# Designing a minibinder for a ketosteroid isomerase family protein

The starting design is a 64-residue minibinder that lays its five strands against the strands of its target, a ketosteroid isomerase family protein from Nonomuraea. All structures and binding effects here are inferred by computation, and none has been observed experimentally.

Target sequence: MDRDALELIRYFIKNQYFYTLDNNLSDAGRLFRESTVITFNGETLVGKDALPDYLTSLADEFNWSYSAHTVHVDAHPLADGTILALVKGHCMVSGQNQRFAQTFILVKDGDSYYVAHGIYQDISNDE

Starting binder: MIEIYESENGNVILYFEDDETGTRYYLFVLRVDEDTYIAQLIYIDKDGNRHYEFFRFKRKKEEQ

A model of the two together, with the target as the first chain:
């Protein structure tokens, strides 16, 4: 993937996806579709509002934007423009640093993307 | 069809489309630390049925 294309994907992941989850959960459904499936720490969430509703229900408060500078993104385009992305970084969960991994299958929608599938996993305690 | 990408960070993205069944496979392998990898697999059959698997494996060291 060329450098400019990768920077657009990094921008989407940091400034659209995680920023919206941190700051505007009520509007986060626009990142997803009714066919979207996300696994979040083992919980399978289906539909455009499932992940936002799930995050709202948790006692823990997630903040990915706090550690946005720690995010590493690897991305690979398929022939139809679909993007396969791999994210590793840190976030804050109720004031505690957590390492995480997130996969994305991003489908092109006009000038942007929506998340078709993803797997989010806390990787802090792999010892 | 198979597409394989390995990043400079040692992470792997693999896409495989099985022409006989129509199933699509997406495999993501992440290096978490020196000895630990995780793999996340998504596969979707031609009918849209979706399967998700997560694997964690750790390279063992000789203790002798």
């Amino acid at each position: 993937m060329d450098r400019d294309a990768l920077e657009l994907i990094r921008y989407f992941i940091k400034n659209q996806y995680f920023y919206t989850l941190d700051n505007n959960l009520s509007d986060a459904g626009r990142l997803f579709r009714e066919s979207t499936v996300i696994t979040f720490n083992g919980e399978t969430l289906v539909g455009k509002d499932a992940l936002p509703d799930y995050l709202t229900s948790l006692a823990d408060e997630f903040n990915w934007s706090y550690s946005a500078h720690t995010v590493h993104v690897d991305a690979h385009p398929l022939a139809d423009g679909t993007i396969l992305a791999l994210v590793k970084g840190h976030c804050m969960v109720s004031g505690q640093n957590q390492r995480f991994a997130q996969t994305f299958i991003l489908v092109k929608d006009g000038d942007s993307y929506y998340v078709a599938h993803g797997i989010y996993q806390d990787i802090s305690n792999d010892e | 069809m198979i597409e394989i990408y390995e990043s400079e960070n040692g992470n792997v993205i693999l896409y495989f489309e099985d022409d006989e069944t129509g199933t699509r496979y997406y495999l993501f392998v992440l290096r978490v630390d020196e000895d630990t990898y995780i793999a996340q697999l998504i596969y979707i059959d031609k009918d849209g049925n979706r399967h998700y698997e997560f694997f964690r494996f750790k390279r063992k060291k000789e203790e002798q």

The binder's I13, Y26, F28 and L30 cover a nonpolar patch around the target's L84 and L86. On one side, the binder's first two strands reach the target's D74 and H76. On the other, its last two meet the target's V37, H117, I119 and Q121.

Each variant is built on the best design so far and compared with it. Swapped residues always belong to the binder, and the partners they touch belong to the target.

## 1. I13->V

Q: In strand 2, I13 rests against D74, A75, H76, L84 and L86. Suppose I13->V were present. Would the design be predicted to bind more poorly?

A: Yes, more poorly. Valine reaches only L84 and L86, and the binder's N11 loses touch with L86. Isoleucine's extra carbon probably helps fill this space. The starting design stays.

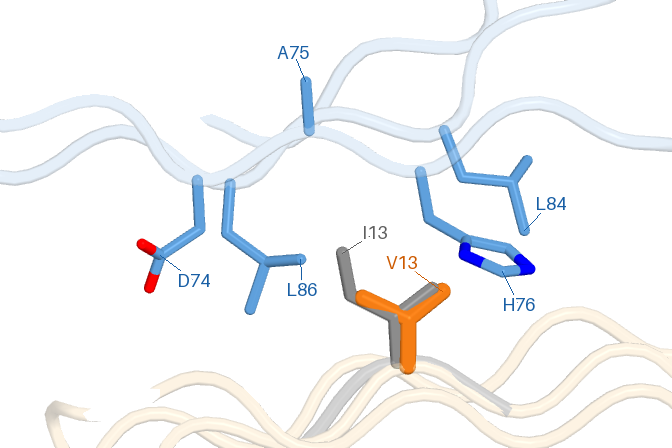
I13->V beside the target's D74, A75, H76, L84 and L86, with the old side chain gray, the new one orange and target residues blue. Only one of the repeated predictions is pictured each time, with dashes for its possible hydrogen bonds; the text goes by what most predictions agree on, which may be fewer bonds.

## 2. E3->W and R31->D

Q: E3 in strand 1 hydrogen-bonds to H76, and R31 in strand 3 makes a backbone hydrogen bond with K88. Is E3->W with R31->D expected to help, hurt or be neutral?

A: It hurts predicted binding badly, and no reliable pose emerges. Losing glutamate's hydrogen bond or reversing the charge at 31 could be responsible. Neither swap is kept.

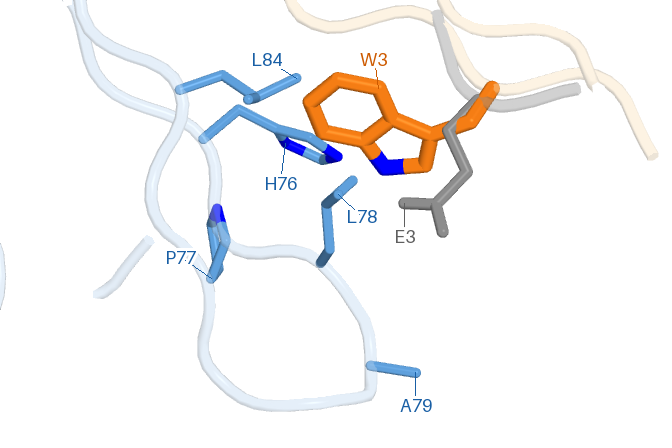
E3->W, laid onto the earlier design's pose, near the target's H76, P77, L78, A79 and L84.

## 3. F28->W and R31->Y

Q: In strand 3, F28 lies on L84, L86 and T103, while R31 has its backbone bond to K88. Is predicted binding enhanced by F28->W with R31->Y?

A: No, diminished, and the binder's placement is uncertain. Tryptophan may be too bulky here, but its effect cannot be separated from the tyrosine's. Both are dropped.

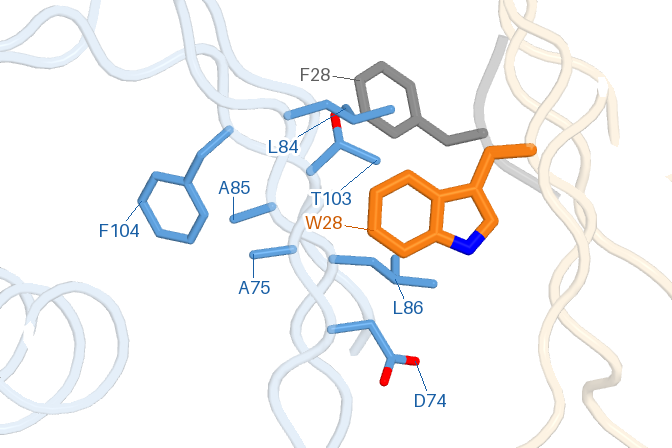
F28->W near the target's L84, A85, L86 and T103.

## 4. Y5->F

Q: Y5 in strand 1 leans on D74 and H76. With Y5->F, would the model give a poorer binder?

A: No, a better one. The ring stays on H76 and leaves D74. Elsewhere, the binder's F28 gains contact with A85, while its R50 loses a hydrogen bond to the backbone of S35. Tyrosine's hydroxyl may have been partly shielded from water without a good partner. Y5->F is carried forward.

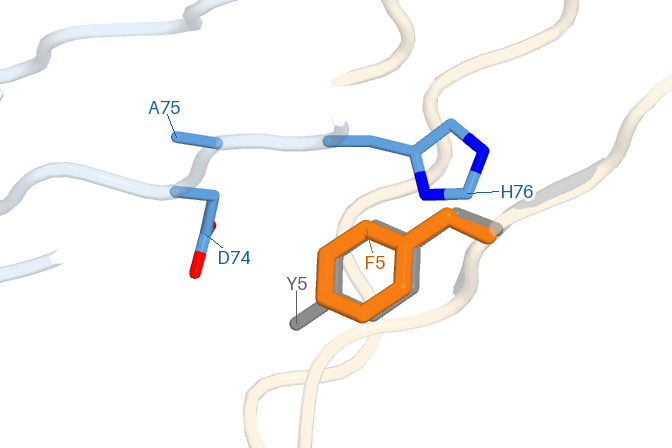
Y5->F beside the target's D74, A75 and H76.

## 5. V29->Q

Q: V29 in strand 3 only grazes L86. How does V29->Q rate in the prediction: helpful, harmful or neutral?

A: Harmful. Glutamine also grazes L86, and the binder's I13 picks up H76, so the contacts do not explain the loss. Valine favors strands and may support the binder's own fold. It stays.

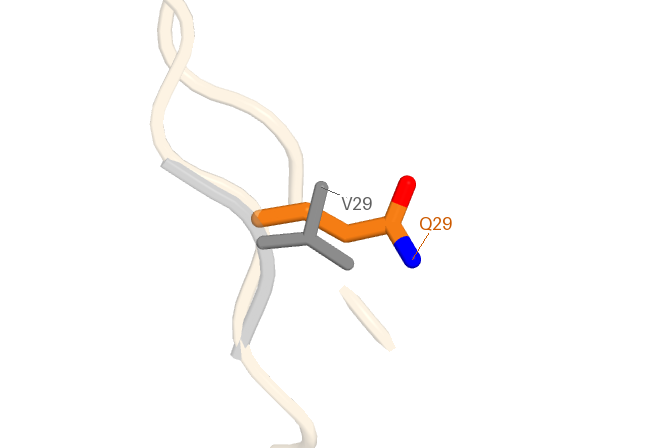
V29->Q, with no target residue near enough to be drawn.

## 6. Y52->F

Q: In strand 5, Y52 now touches T39 and hydrogen-bonds to the backbone of the target's G42. Does Y52->F enhance computed binding?

A: Yes, it does. The hydrogen bond goes, but phenylalanine settles against V37, I38, T39 and I119. The binder's I13 also gains H76, and its I42 gains H117. Without a hydroxyl to satisfy, the ring seems free to fit this largely nonpolar surface. Y52->F joins the best design so far.

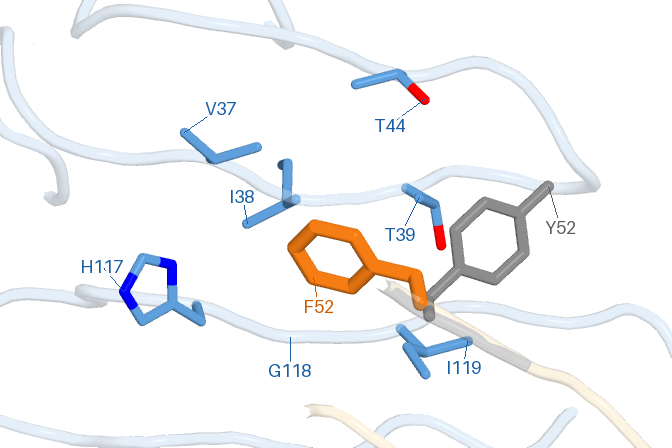
Y52->F among the target's V37, I38, T39, H117 and I119.

## 7. F54->S

Q: F54 in strand 5 lies against Q121. Suppose F54->S were present. Would we expect a poorer binder?

A: No, one predicted to be about as good. Serine hydrogen-bonds to Q121, as does the binder's Q40, which gives up the backbone of I119. The binder's D33 gains a salt bridge with R99, and its F52 reaches H117. These gains may offset the lost ring. F54 is retained.

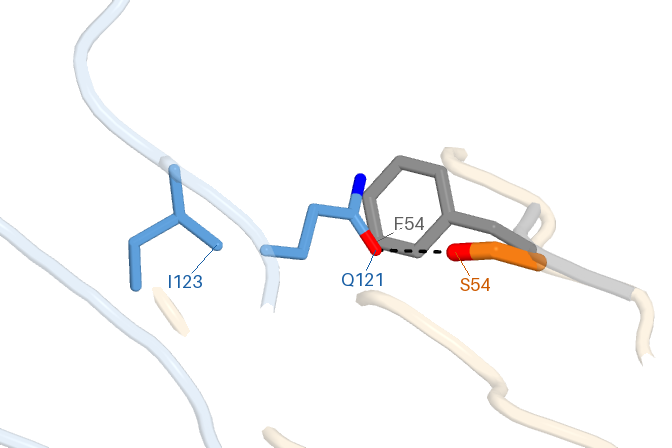
F54->S beside the target's Q121 and I123.

## 8. F28->I and T36->D

Q: F28 covers L84, A85, L86 and T103, while T36 in strand 4 brushes D126. Do F28->I and T36->D together help, hurt or leave modelled binding alone?

A: They hurt greatly, and the pose shifts. Isoleucine holds only L84 and L86, and aspartate brushes N125. The binder's N9 gains D74 and its R24 gains A79, but its E3 loses H76 and its I13 loses D74 and A75. Reduced coverage at 28 could matter, as could repulsion from the target's acidic tail. Both swaps are discarded.

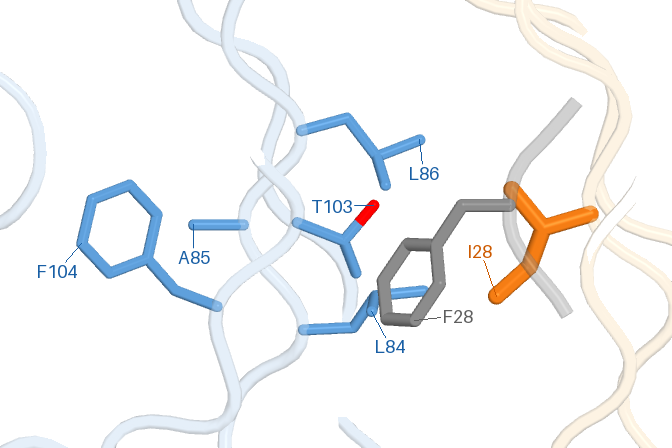
F28->I over the target's L84, A85, L86 and T103.

## 9. I42->L

Q: In strand 4, I42 nestles against I105, H117, G118 and I119. Is predicted binding enhanced by I42->L?

A: No, sharply diminished. Leucine keeps only H117, and the binder's I13 loses A75, H76 and L86. The two side chains are equal in size, so shape probably matters: isoleucine branches nearer the backbone, which appears to suit this spot. I42 stays.

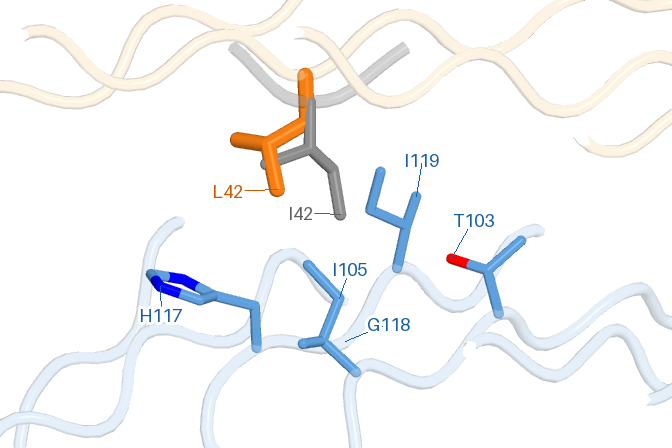
I42->L near the target's I105, H117, G118 and I119.

## 10. L30->K

Q: L30 in strand 3 contacts L86 and K88. Would L30->K make a poorer binder in the model?

A: Yes, a much poorer one, with no dependable pose. Lysine would likely bring a positive charge against nonpolar L86 and close to the like-charged K88. Leucine is kept.

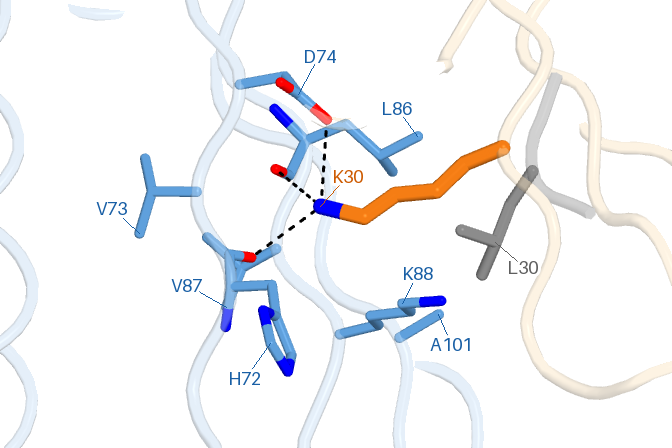
L30->K near the target's H72, D74, L86, K88 and A101.

## 11. F5->V and F28->R

Q: F5 rests on H76, and F28 on L84, A85, L86 and T103. What is the forecast for F5->V with F28->R: helps, hurts or neutral?

A: It hurts severely, and the binder cannot be placed with confidence. Burying arginine among leucines should be costly, and valine may be too short for H76, though neither is tested alone. Both rings stay.

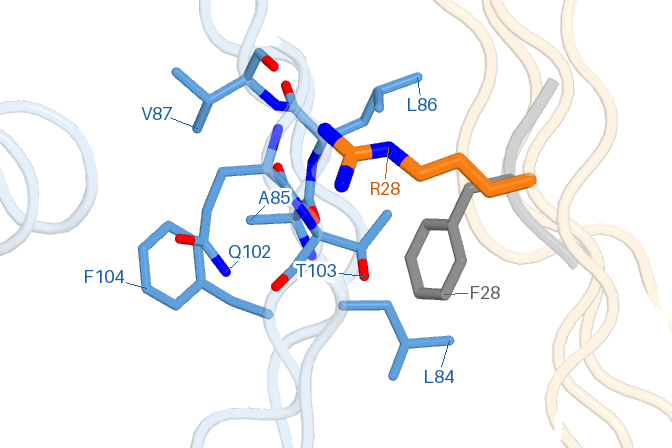
F28->R, laid onto the earlier design's pose, near the target's L84, A85, L86 and T103.

## 12. E8->S and V32->L

Q: E8, in a loop, has no lasting partner, and V32 in strand 3 touches I123. Is computed binding enhanced by E8->S with V32->L?

A: Yes, enhanced. S8 also lacks a lasting partner, L32 lies against E127, and the binder's S7 stops packing against D74 while keeping its hydrogen bond. Leucine's longer reach may help, or so may removing a negative charge near an acidic target. Both swaps are carried forward, with the credit unresolved.

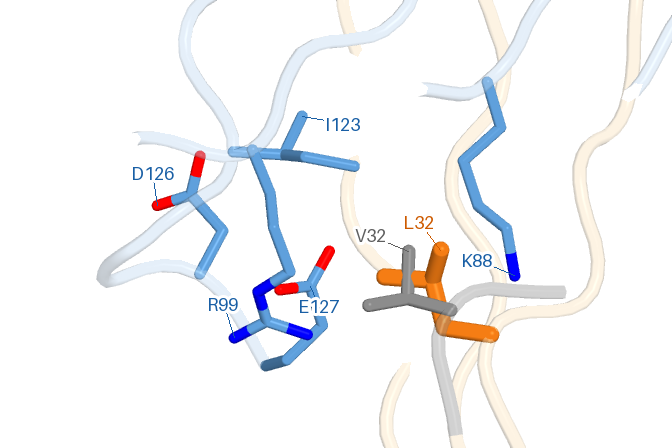
V32->L near the target's R99, I123, D126 and E127.

## 13. V29->I and I38->L

Q: V29 skims L86, and I38 in strand 4 has no consistent partner. Suppose V29->I and I38->L were present. Would predicted binding be poorer?

A: Yes, far poorer. I29 still skims L86 and L38 gains Q121, which leaves the drop unexplained by the contacts. Neither swap is adopted.

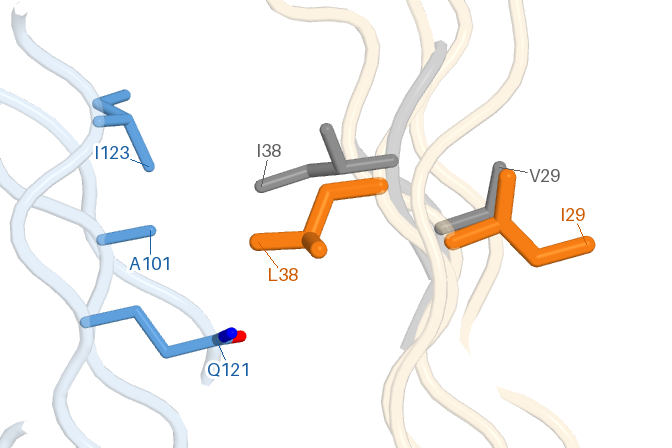
I38->L, from the variant with V29->I, near the target's A101, Q121 and I123.

## 14. S7->L

Q: S7 in strand 1 hydrogen-bonds to D74. Is S7->L predicted to help, hurt or be neutral?

A: To hurt. Leucine presses on D74 but cannot bond to its carboxylate, a likely cost. The binder's S8 now bonds to H72 and D74, and its F5 reaches L78, yet its E3 loses H76 and its I13 loses D74 and A75. Serine stays.

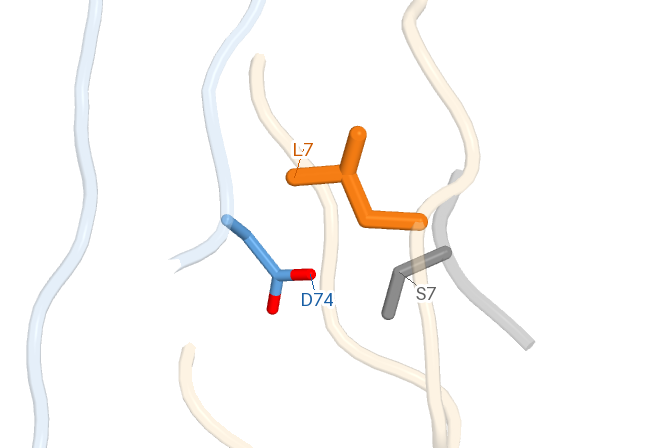
S7->L beside the target's D74.

## 15. D33->S

Q: D33 in strand 3 makes no regular contact with the target. Does D33->S enhance modelled binding?

A: No, it is essentially unaltered. Serine merely brushes E127, suggesting that this position contributes little. The swap is not taken up.

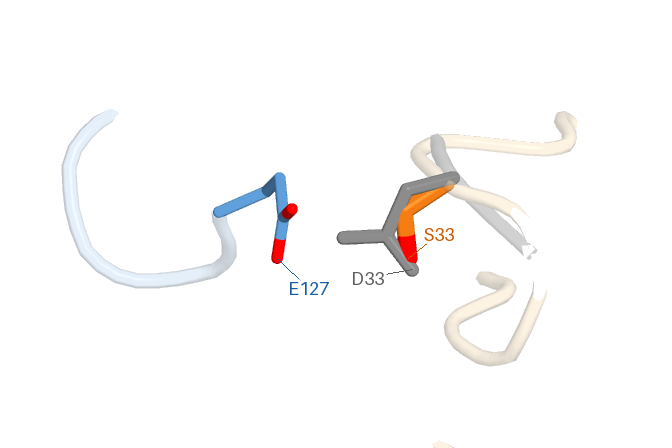
D33->S near the target's E127.

## 16. I38->L and R50->P

Q: I38 has no consistent partner, and R50 in strand 5 lies on V37 and H117. With I38->L and R50->P, would a poorer binder be expected?

A: No, one computed to be about as good. L38 grazes I123, and proline keeps both V37 and H117. Although proline often disrupts strands, this position may need just a little nonpolar surface. The best design so far is unchanged.

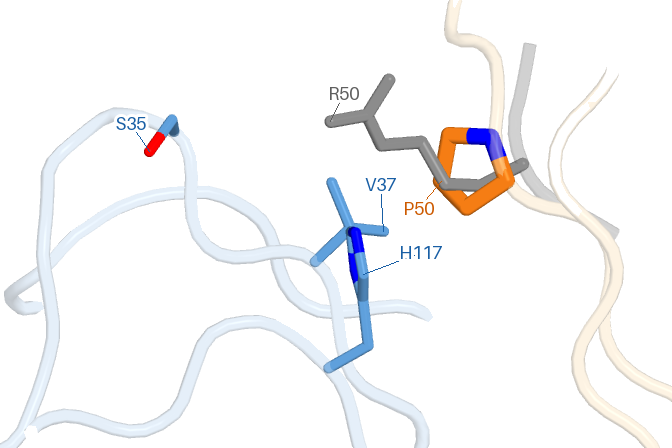
R50->P beside the target's S35, V37 and H117.

## 17. I38->L and E53->G

Q: I38 again starts without a steady partner, and E53 in strand 5 just brushes I119. Does I38->L with E53->G help, hurt or spare predicted binding?

A: It hurts heavily. L38 grazes A101 and I123, and G53 still brushes I119, so the contacts offer little explanation. Flexible glycine may loosen the strand, and I38->L was tolerated in variant 16, but neither swap is tested alone. Both are dropped.

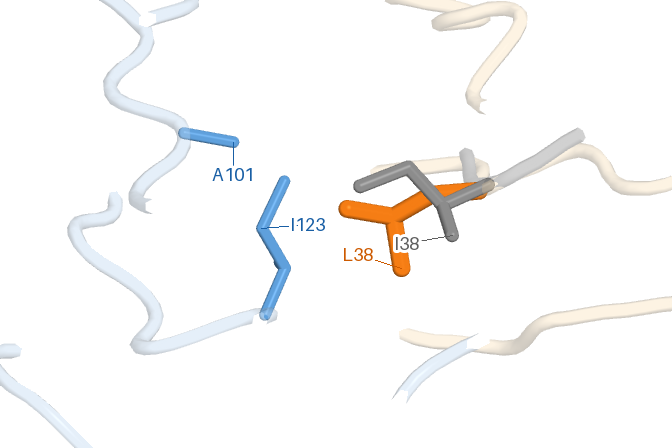
I38->L near the target's A101 and I123.

## What this target wants

The best design overall is variant 12, carrying Y5->F, E8->S, V32->L and Y52->F. It is predicted to bind far better than the start, with a confidently modelled interface.

Final binder: MIEIFESSNGNVILYFEDDETGTRYYLFVLRLDEDTYIAQLIYIDKDGNRHFEFFRFKRKKEEQ

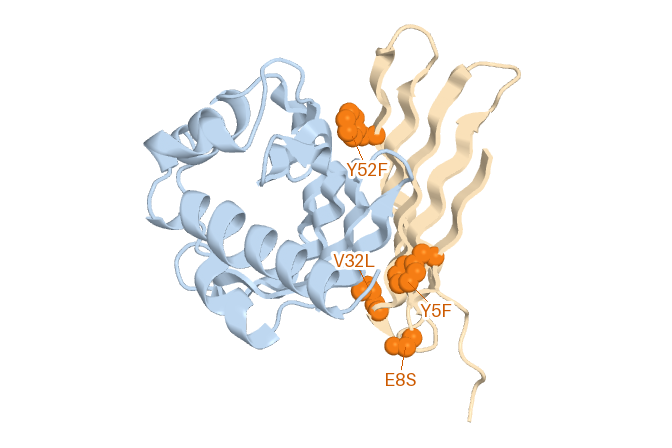
The final complex, with the target pale blue, the binder pale orange and side chains that differ from the start as orange spheres.

The predictions favor a closely fitted nonpolar center. The binder's I13, F28 and L30 cover the target's L84 and L86, while its I42 fits against I105 and H117 through I119. Phenylalanine is preferred to tyrosine at binder position 5, on H76, and at 52, on V37, I38, T39 and I119.

Around that center, the modelled interface uses polar partners: the binder's S7 and N11 for D74, E3 for H76, N9 for H72, Q40 for the I119 backbone and R56 for D126. S8 and L32 are favored as a pair, while binder positions 33, 50 and 54 appear more forgiving.

The predictions argue against shortening I13, changing the branching of I42, putting lysine at 30 or placing leucine at 7 against the target's D74. Every replacement of F28 fares worse too, though always alongside another swap. Even the binder's V29 and E53, which scarcely meet the target, call for caution, possibly because they support the strands that present everything else.